Side-chain substitutions in a nanobody modelled against a sigma-70-like protein

The target was a sigma-70-like protein from Streptomyces, possibly a single domain of it. The site was mostly helical and mixed nonpolar side chains with arginines.

Target sequence: MLGYKAFCLRNENRYIQYARARSLEPVRARAVVESVLQTLVMQWPQIMSSDRPAFEAWEVLVCRVAAAAREARRGCDGQGRDTVHQALSGLEADVVLLRYRLSLSPAETADLMGLEVPEVTVSLRKGVSALLAPA

Starting nanobody sequence: EVQLQESGGGLVQAGGSLRLSCAASGRTVSIFWSGWFRQAPGKEREFVAEIYGEDGGIYYADSVKGRFTISRDNAKNTVYLQMNSLKPEDTAVYYCAALGIDPDLPPYWGQGTQVTVSS

Here is the predicted structure of the unmutated complex.
């Protein structure tokens, strides 16, 4: 069973990188991830007793980052576009971003998202197929 | 701007072989995914084969599995489709496609190369 401090050492940097790939500014990305980790420490017993602890943690991150990304769009942020998340389901978009914007391997992506490698593979193929569809 | 150009199509007898090439050109070509599709007259474009970036994941349509092989030469920015044991139903225009490392950019498509398999 993975301890909270070990989980943070393993995943915090990748969580920040994910938030940055979702077009959050560096300070905001770190603040969002700190908020996520504080929620995770409060819920740690429940998370560790679940079927898929890393997936539960990932879902908290995704929800917080999605909310922050929506808020950033309403500001005069204007810079990057996250067209991947506009075009795809959240899961497919996340796999595409992790695999290719962050250059994570299939195994690293699965570990971070709390999925199995076949799930990552299926989601990536679906995402690629959707990105290739005629406009 | 990235351009894909297919070559290697032509007329071949059933049971024969062809090798298609898809050369990528442009200022910076960092491709994480490449694939082949084909379209026969009056039909929908269909997936044939795909290959993923550095990890090399390779997948085929069931109709070509065991007969076709996709490969990539990163030094030449070229993707190949080796087609063996060709059948008349393989007759189609073959298109290559690619996705660059920036997933916010649109996909790249070649203009197609005709493959005709006579019985």
């Amino acid at each position: 069973m993975l301890g909270y401090k070990a989980f943070c050492l393993r995943n915090e940097n990748r969580y920040i990188q994910y938030a940055r790939a979702r077009s959050l500014e560096p300070v905001r990305a770190r603040a969002v991830v700190e908020s996520v980790l504080q929620t995770l420490v409060m819920q740690w017993p429940q998370i560790m007793s679940s079927d898929r602890p890393a997936f539960e943690a990932w879902e908290v991150l995704v929800c917080r980052v999605a909310a922050a990304a929506r808020e950033a769009r309403r500001g005069c942020d204007g810079q990057g576009r996250d067209t991947v998340h506009q075009a795809l389901s959240g899961l497919e978009a996340d796999v595409v971003l992790l695999r290719y914007r962050l250059s994570l391997s299939p195994a690293e992506t699965a570990d971070l998202m709390g999925l199995e490698v076949p799930e990552v593979t299926v989601s990536l193929r679906k995402g690629v197929s959707a990105l290739l569809a005629p406009a | 701007e990235v351009q894909l150009q297919e070559s290697g199509g032509g007329l071949v007898q059933a049971g024969g072989s062809l090798r298609l090439s898809c050369a990528a050109s442009g200022r910076t070509v960092s491709i994480f995914w490449s694939g082949w599709f084909r379209q026969a007259p009056g039909k929908e474009r269909e997936f044939v084969a795909e290959i993923y970036g550095e990890d090399g994941g390779i997948y085929y349509a069931d109709s070509v599995k065991g007969r076709f092989t996709i490969s990539r030469d990163n030094a030449k920015n070229t993707v190949y489709l080796q087609m063996n044991s060709l059948k008349p139903e393989d007759t189609a225009v073959y298109y290559c496609a690619a996705l660059g490392i920036d997933p916010d950019l649109p996909p790249y498509w070649g203009q197609g190369t005709q493959v005709t398999v006579s019985s």

Residues are numbered sequentially along each chain, without an antibody numbering scheme. Every structure and outcome here came from computer prediction, and none was measured in a laboratory.

In the starting model, the nanobody's Trp33, Phe37, Leu99, Pro107 and Trp109 gathered around the target's Val128 and Leu132. Its CDR2 loop lay along the target's Thr121, Leu124 and Arg125, while CDR3 reached the target's Thr83, Val84 and Arg101. Each variant was built on the running best, initially this design, and compared with it.

The first variant, F32S, replaced a CDR1 phenylalanine that rested against the target's Tyr100. Predicted binding was much weaker, and the nanobody could not be placed reliably on the target. Serine is small and polar, so it probably could not replace the broad nonpolar surface of the ring.

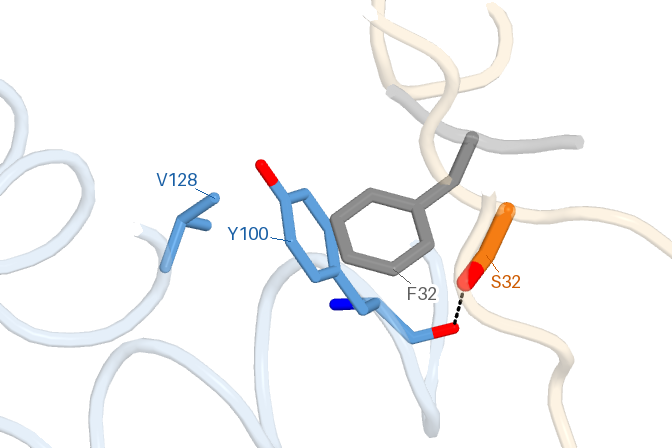
F32S near the target's Tyr100 and Val128, with the old side chain gray, the new one orange and target residues blue. These views use one predicted model apiece and draw its polar contacts as dashes; some don't hold up in repeat predictions, and the text doesn't count them.

Y52L/I101M changed the nanobody's Tyr52, which lay against the target's Leu124, Arg125 and Val128, and its Ile101 in CDR3, which only grazed the target's Tyr100. The pair was predicted to destabilize the complex greatly, leaving no dependable binding arrangement. Leucine may have covered less of the helix than tyrosine, although the methionine could also have been responsible.

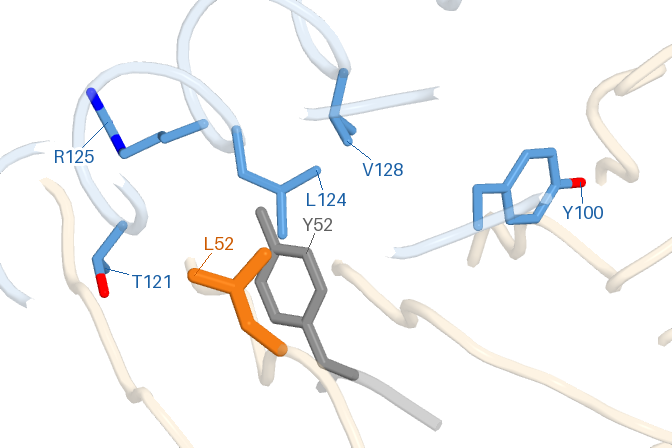
Y52L beside the target's Tyr100, Thr121, Leu124, Arg125 and Val128.

F32Y added a hydroxyl to the nanobody ring that contacted the target's Tyr100. The modelled interaction got far weaker, with no convincing placement. Even this conservative substitution may have crowded the site or buried a polar group without a partner.

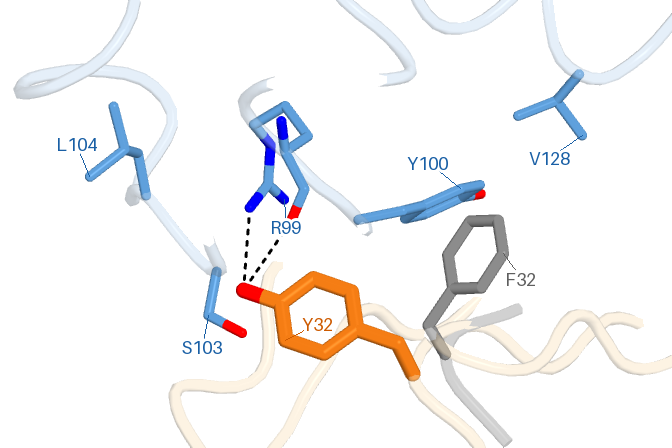
F32Y among the target's Arg99, Tyr100, Ser103, Leu104 and Val128.

E50K/P103K put lysines at the nanobody's Glu50, which formed a salt bridge with the target's Arg125, and Pro103, which touched the target's Val84 and Arg101. This was expected to reduce affinity sharply, and the complex could not be modelled with confidence. Both positive charges were introduced near arginines, making repulsion a plausible cause, though their effects could not be separated.

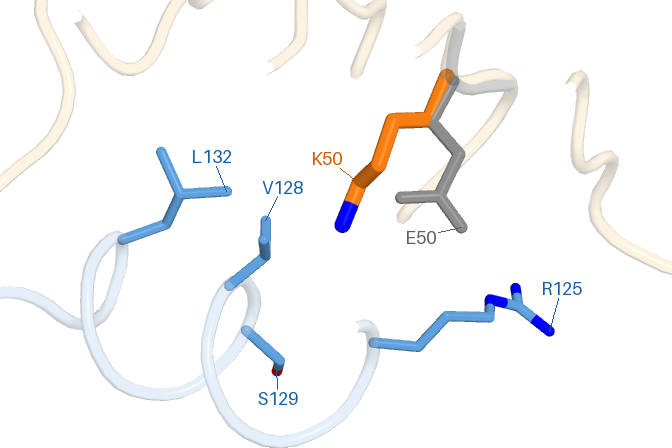
E50K, with the designs superimposed, near the target's Arg125, Val128, Ser129 and Leu132.

P103D placed an acid at that CDR3 proline, next to the target's Val84 and Arg101. Predicted binding was stronger, and the variant became the running best. Asp103 made a backbone hydrogen bond with the target's Thr83, and the nanobody's Leu105 now met the target's Val84 and Leu131. The nanobody's Asp102 lost its salt bridge to the target's Arg101, while its Asp104 no longer sat close to the target's like-charged Asp82. Removing the rigid proline probably let the loop settle more favorably.

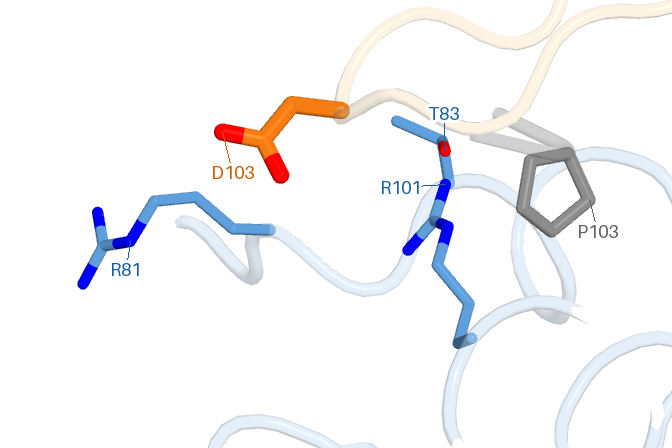
P103D, with the designs superimposed, near the target's Arg81, Thr83 and Arg101.

Y52D exchanged the CDR2 tyrosine, now resting on the target's Leu124 and Val128, for aspartate. A large drop in affinity was predicted, and no trustworthy arrangement emerged. Despite the arginines nearby, a short charged side chain was probably a poor cover for these nonpolar residues.

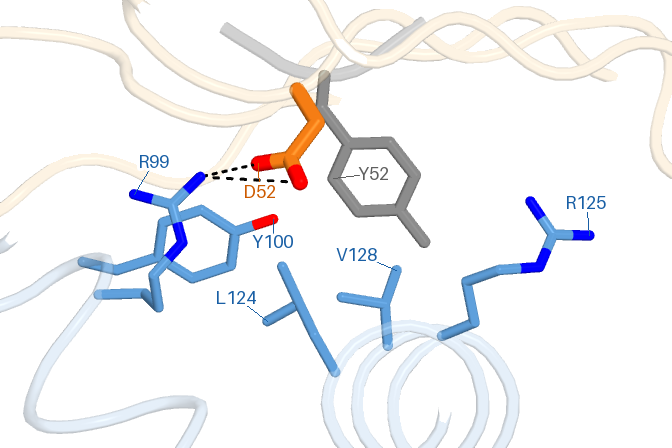
Y52D beside the target's Arg99, Tyr100, Leu124, Arg125 and Val128.

D102E lengthened a CDR3 residue that made a backbone hydrogen bond with the target's Arg101. The modelled interaction was essentially unchanged, so the running best kept its aspartate. Glu102 had no persistent contact with the target, suggesting that the hydrogen bond had mattered little and that either acid was tolerated.

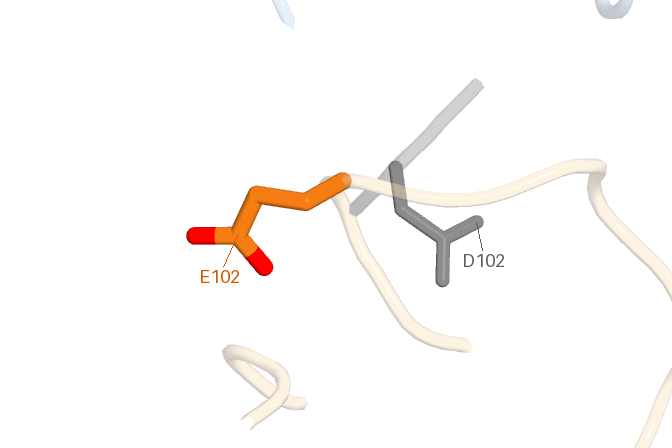
D102E, with no target residue close enough to be drawn.

D55E lengthened another acid, this one in CDR2 against the target's Pro106. The substitution was predicted to stabilize the complex and was carried forward. Glu55 still touched Pro106, and the new contacts came from its neighbors in the nanobody. Gly53 made a backbone hydrogen bond with the target's Tyr100, and Glu54 made one with the target's Arg99 while also leaning on Tyr100. The benefit therefore seemed to come indirectly, through better seating of the loop.

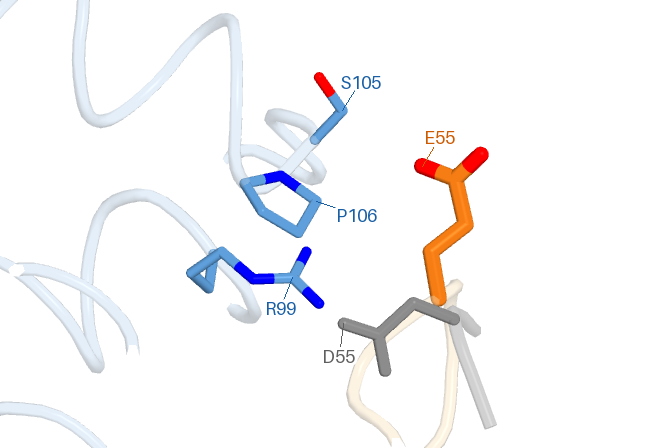
D55E near the target's Arg99, Ser105 and Pro106.

W33Y/D104G altered the nanobody's Trp33, which covered the target's Val128 and Leu132, and its Asp104, which by now only brushed the target's Thr83. The modelled interaction got much stronger, making this the running best. Tyr33 kept the tryptophan's partners, and Gly104 lightly touched the target's Thr83 and Ala87. The nanobody's Leu105 gained contact with Ala87 and its Trp109 regained the target's Leu132, although its Asp103 lost backbone hydrogen bonds to the target's Thr83 and Arg101. A smaller ring and a more flexible loop may have allowed closer nonpolar packing, but neither substitution was tested alone.

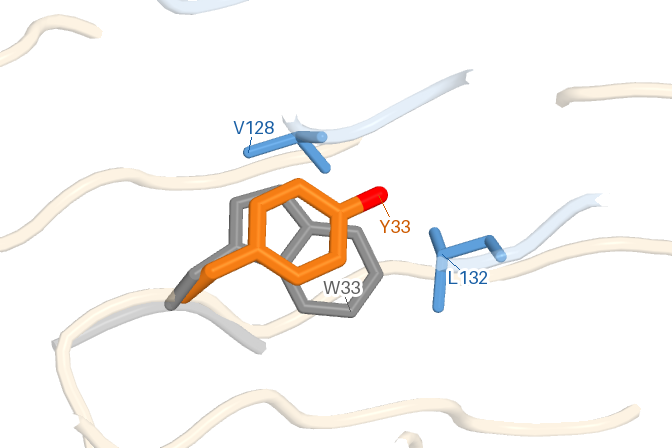
W33Y against the target's Val128 and Leu132.

E50D/I101Y shortened the nanobody's acid paired with the target's Arg125. It also enlarged the nanobody's Ile101, which now lay against the target's Tyr100 and Arg101 and made a backbone hydrogen bond with the latter. Predicted binding was far weaker. Asp50 held no consistent contact, while the new tyrosine touched the target's Val84, Val96, Tyr100 and Arg101. Aspartate was probably too short for the salt bridge, though the bulky ring might also have strained the fit despite its wider contacts.

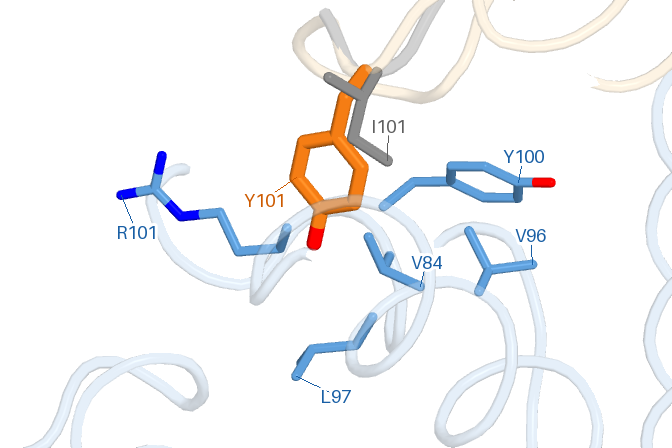
I101Y among the target's Val84, Val96, Leu97, Tyr100 and Arg101.

Y33T/G104Y replaced the nanobody's Tyr33, on the target's Val128 and Leu132, and its Gly104, at the fringe of the target's Thr83 and Ala87. Together they were expected to reduce affinity severely, and the nanobody's position became uncertain. Threonine may have left the nonpolar patch uncovered, tyrosine may have obstructed the CDR3 loop, or both.

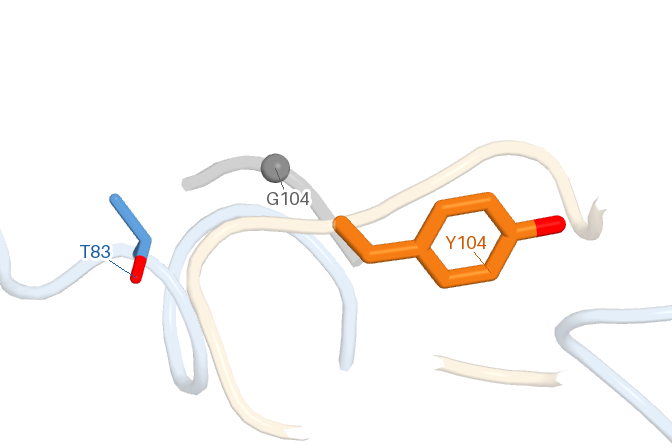
G104Y, with the designs superimposed, near the target's Thr83.

F32D put a charge in place of the nanobody ring on the target's Tyr100. It was predicted to destabilize the complex substantially. Asp32 found no lasting partner, and the nanobody shifted. Its Leu99 moved against Tyr100, while its Gly53 and Glu54 lost their contacts with the target's Arg99 and Tyr100. This suggested that the phenylalanine also helped hold CDR2 in place.

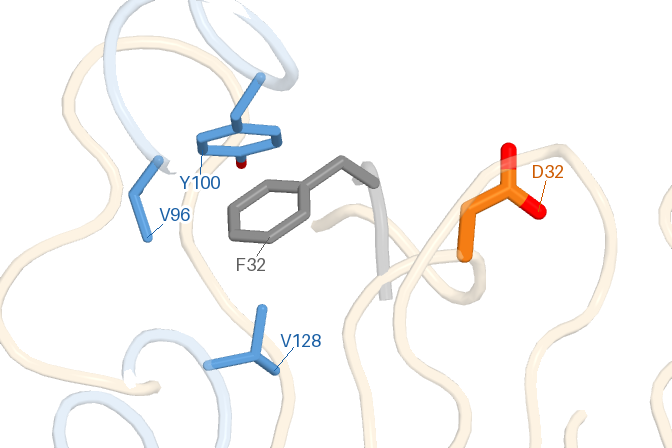
F32D near the target's Val96, Tyr100 and Val128.

F32L/D103T changed the same phenylalanine on the target's Tyr100, along with the nanobody's Asp103, which no longer had a regular partner. The modelled interaction weakened greatly. Leu32 still reached Tyr100, Thr103 made no sustained contact, and the nanobody's Leu105 gained the target's Thr83. However, the contacts of the nanobody's Gly53 and Glu54 disappeared again. The resemblance to F32D pointed toward the missing ring, without excluding an effect of the threonine.

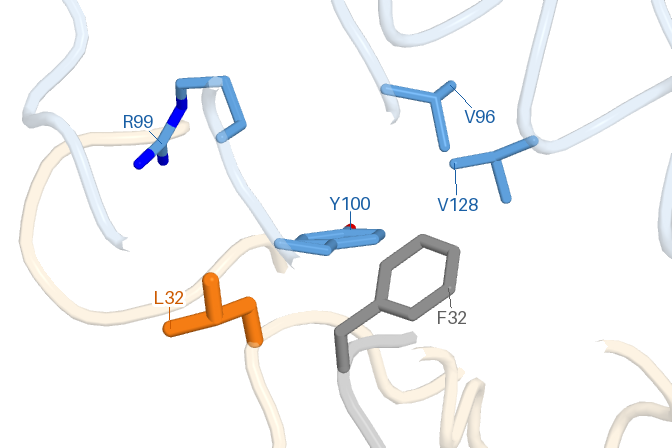
F32L near the target's Val96, Arg99, Tyr100 and Val128.

D102N removed the charge from a CDR3 residue that now only skimmed the target's Arg101. Predicted binding was weaker. Asn102 touched that arginine just as lightly, but the nanobody's neighboring Ile101 lost its packing against the target's Tyr100 and Arg101. Since glutamate had been tolerated earlier, a negative charge here may have helped position the loop near the arginine.

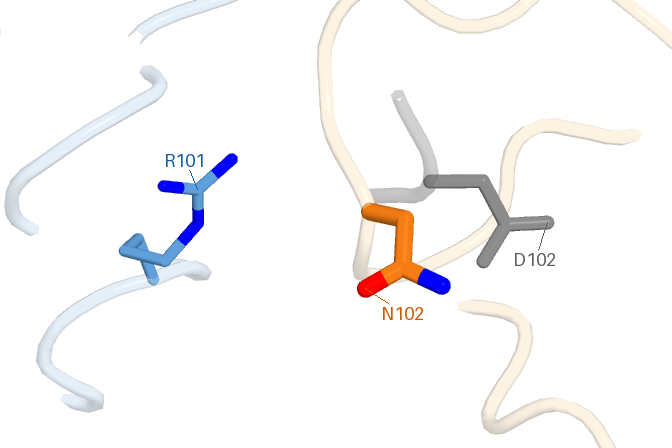
D102N beside the target's Arg101.

Y33D swapped the CDR1 tyrosine on the target's Val128 and Leu132 for aspartate. Expected affinity fell steeply, and no credible binding arrangement remained. Tryptophan and tyrosine had both covered this patch, whereas a small charged group probably offered little packing and was costly to bury.

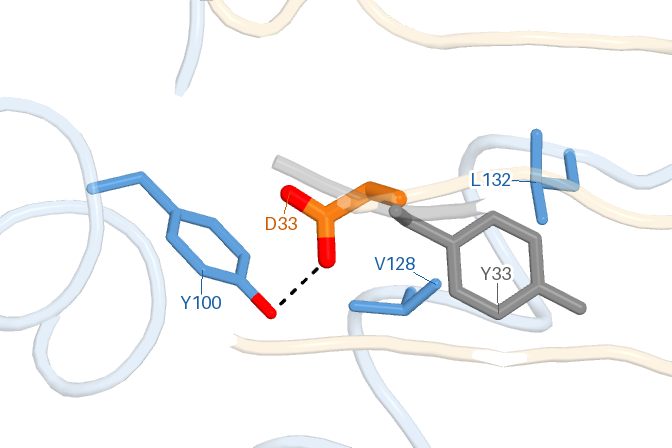
Y33D near the target's Tyr100, Val128 and Leu132.

The best design overall was W33Y/D55E/P103D/D104G. Its interface was modelled with confidence, and its predicted binding was far stronger than that of the starting nanobody.

Final sequence: EVQLQESGGGLVQAGGSLRLSCAASGRTVSIFYSGWFRQAPGKEREFVAEIYGEEGGIYYADSVKGRFTISRDNAKNTVYLQMNSLKPEDTAVYYCAALGIDDGLPPYWGQGTQVTVSS

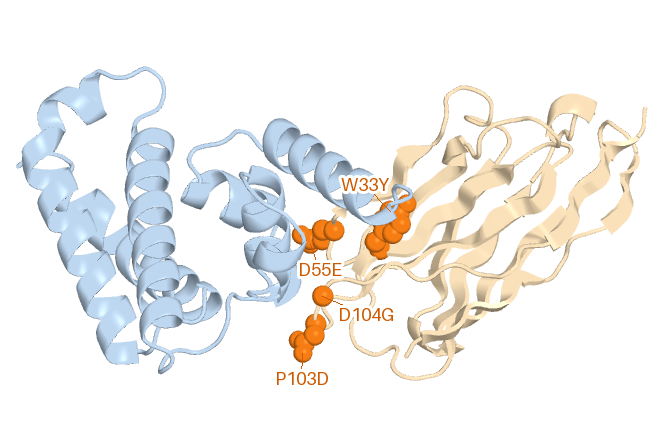
The whole final complex, with the target pale blue, the nanobody pale orange and side chains that differ from the start shown as orange spheres.

The predictions favored a binder that covered the target's Leu124, Val128, Leu131 and Leu132 with aromatic and nonpolar side chains. The nanobody's Tyr33 and Tyr52 were central to this, accompanied by Phe37, Leu99 and Trp109, while its Leu105 extended the packing to the target's Val84 and Ala87. Against the target's Tyr100, phenylalanine at nanobody position 32 was preferred to every alternative tried, even tyrosine, and the nanobody's Ile101 packed alongside.

Around this core, the models favored glutamate at nanobody position 50 to reach the target's Arg125, glutamate at 55, where it appeared to help seat CDR2, and an acid at 102 near the target's Arg101. In CDR3 they preferred aspartate to proline at 103, and glycine at 104 when paired with Tyr33. They argued against small polar or charged replacements for the rings at 32, 33 and 52. Less certainly, because these substitutions came in pairs, they also disfavored lysines facing the target's arginines, a shorter acid at 50 and bulky rings at 101 or 104.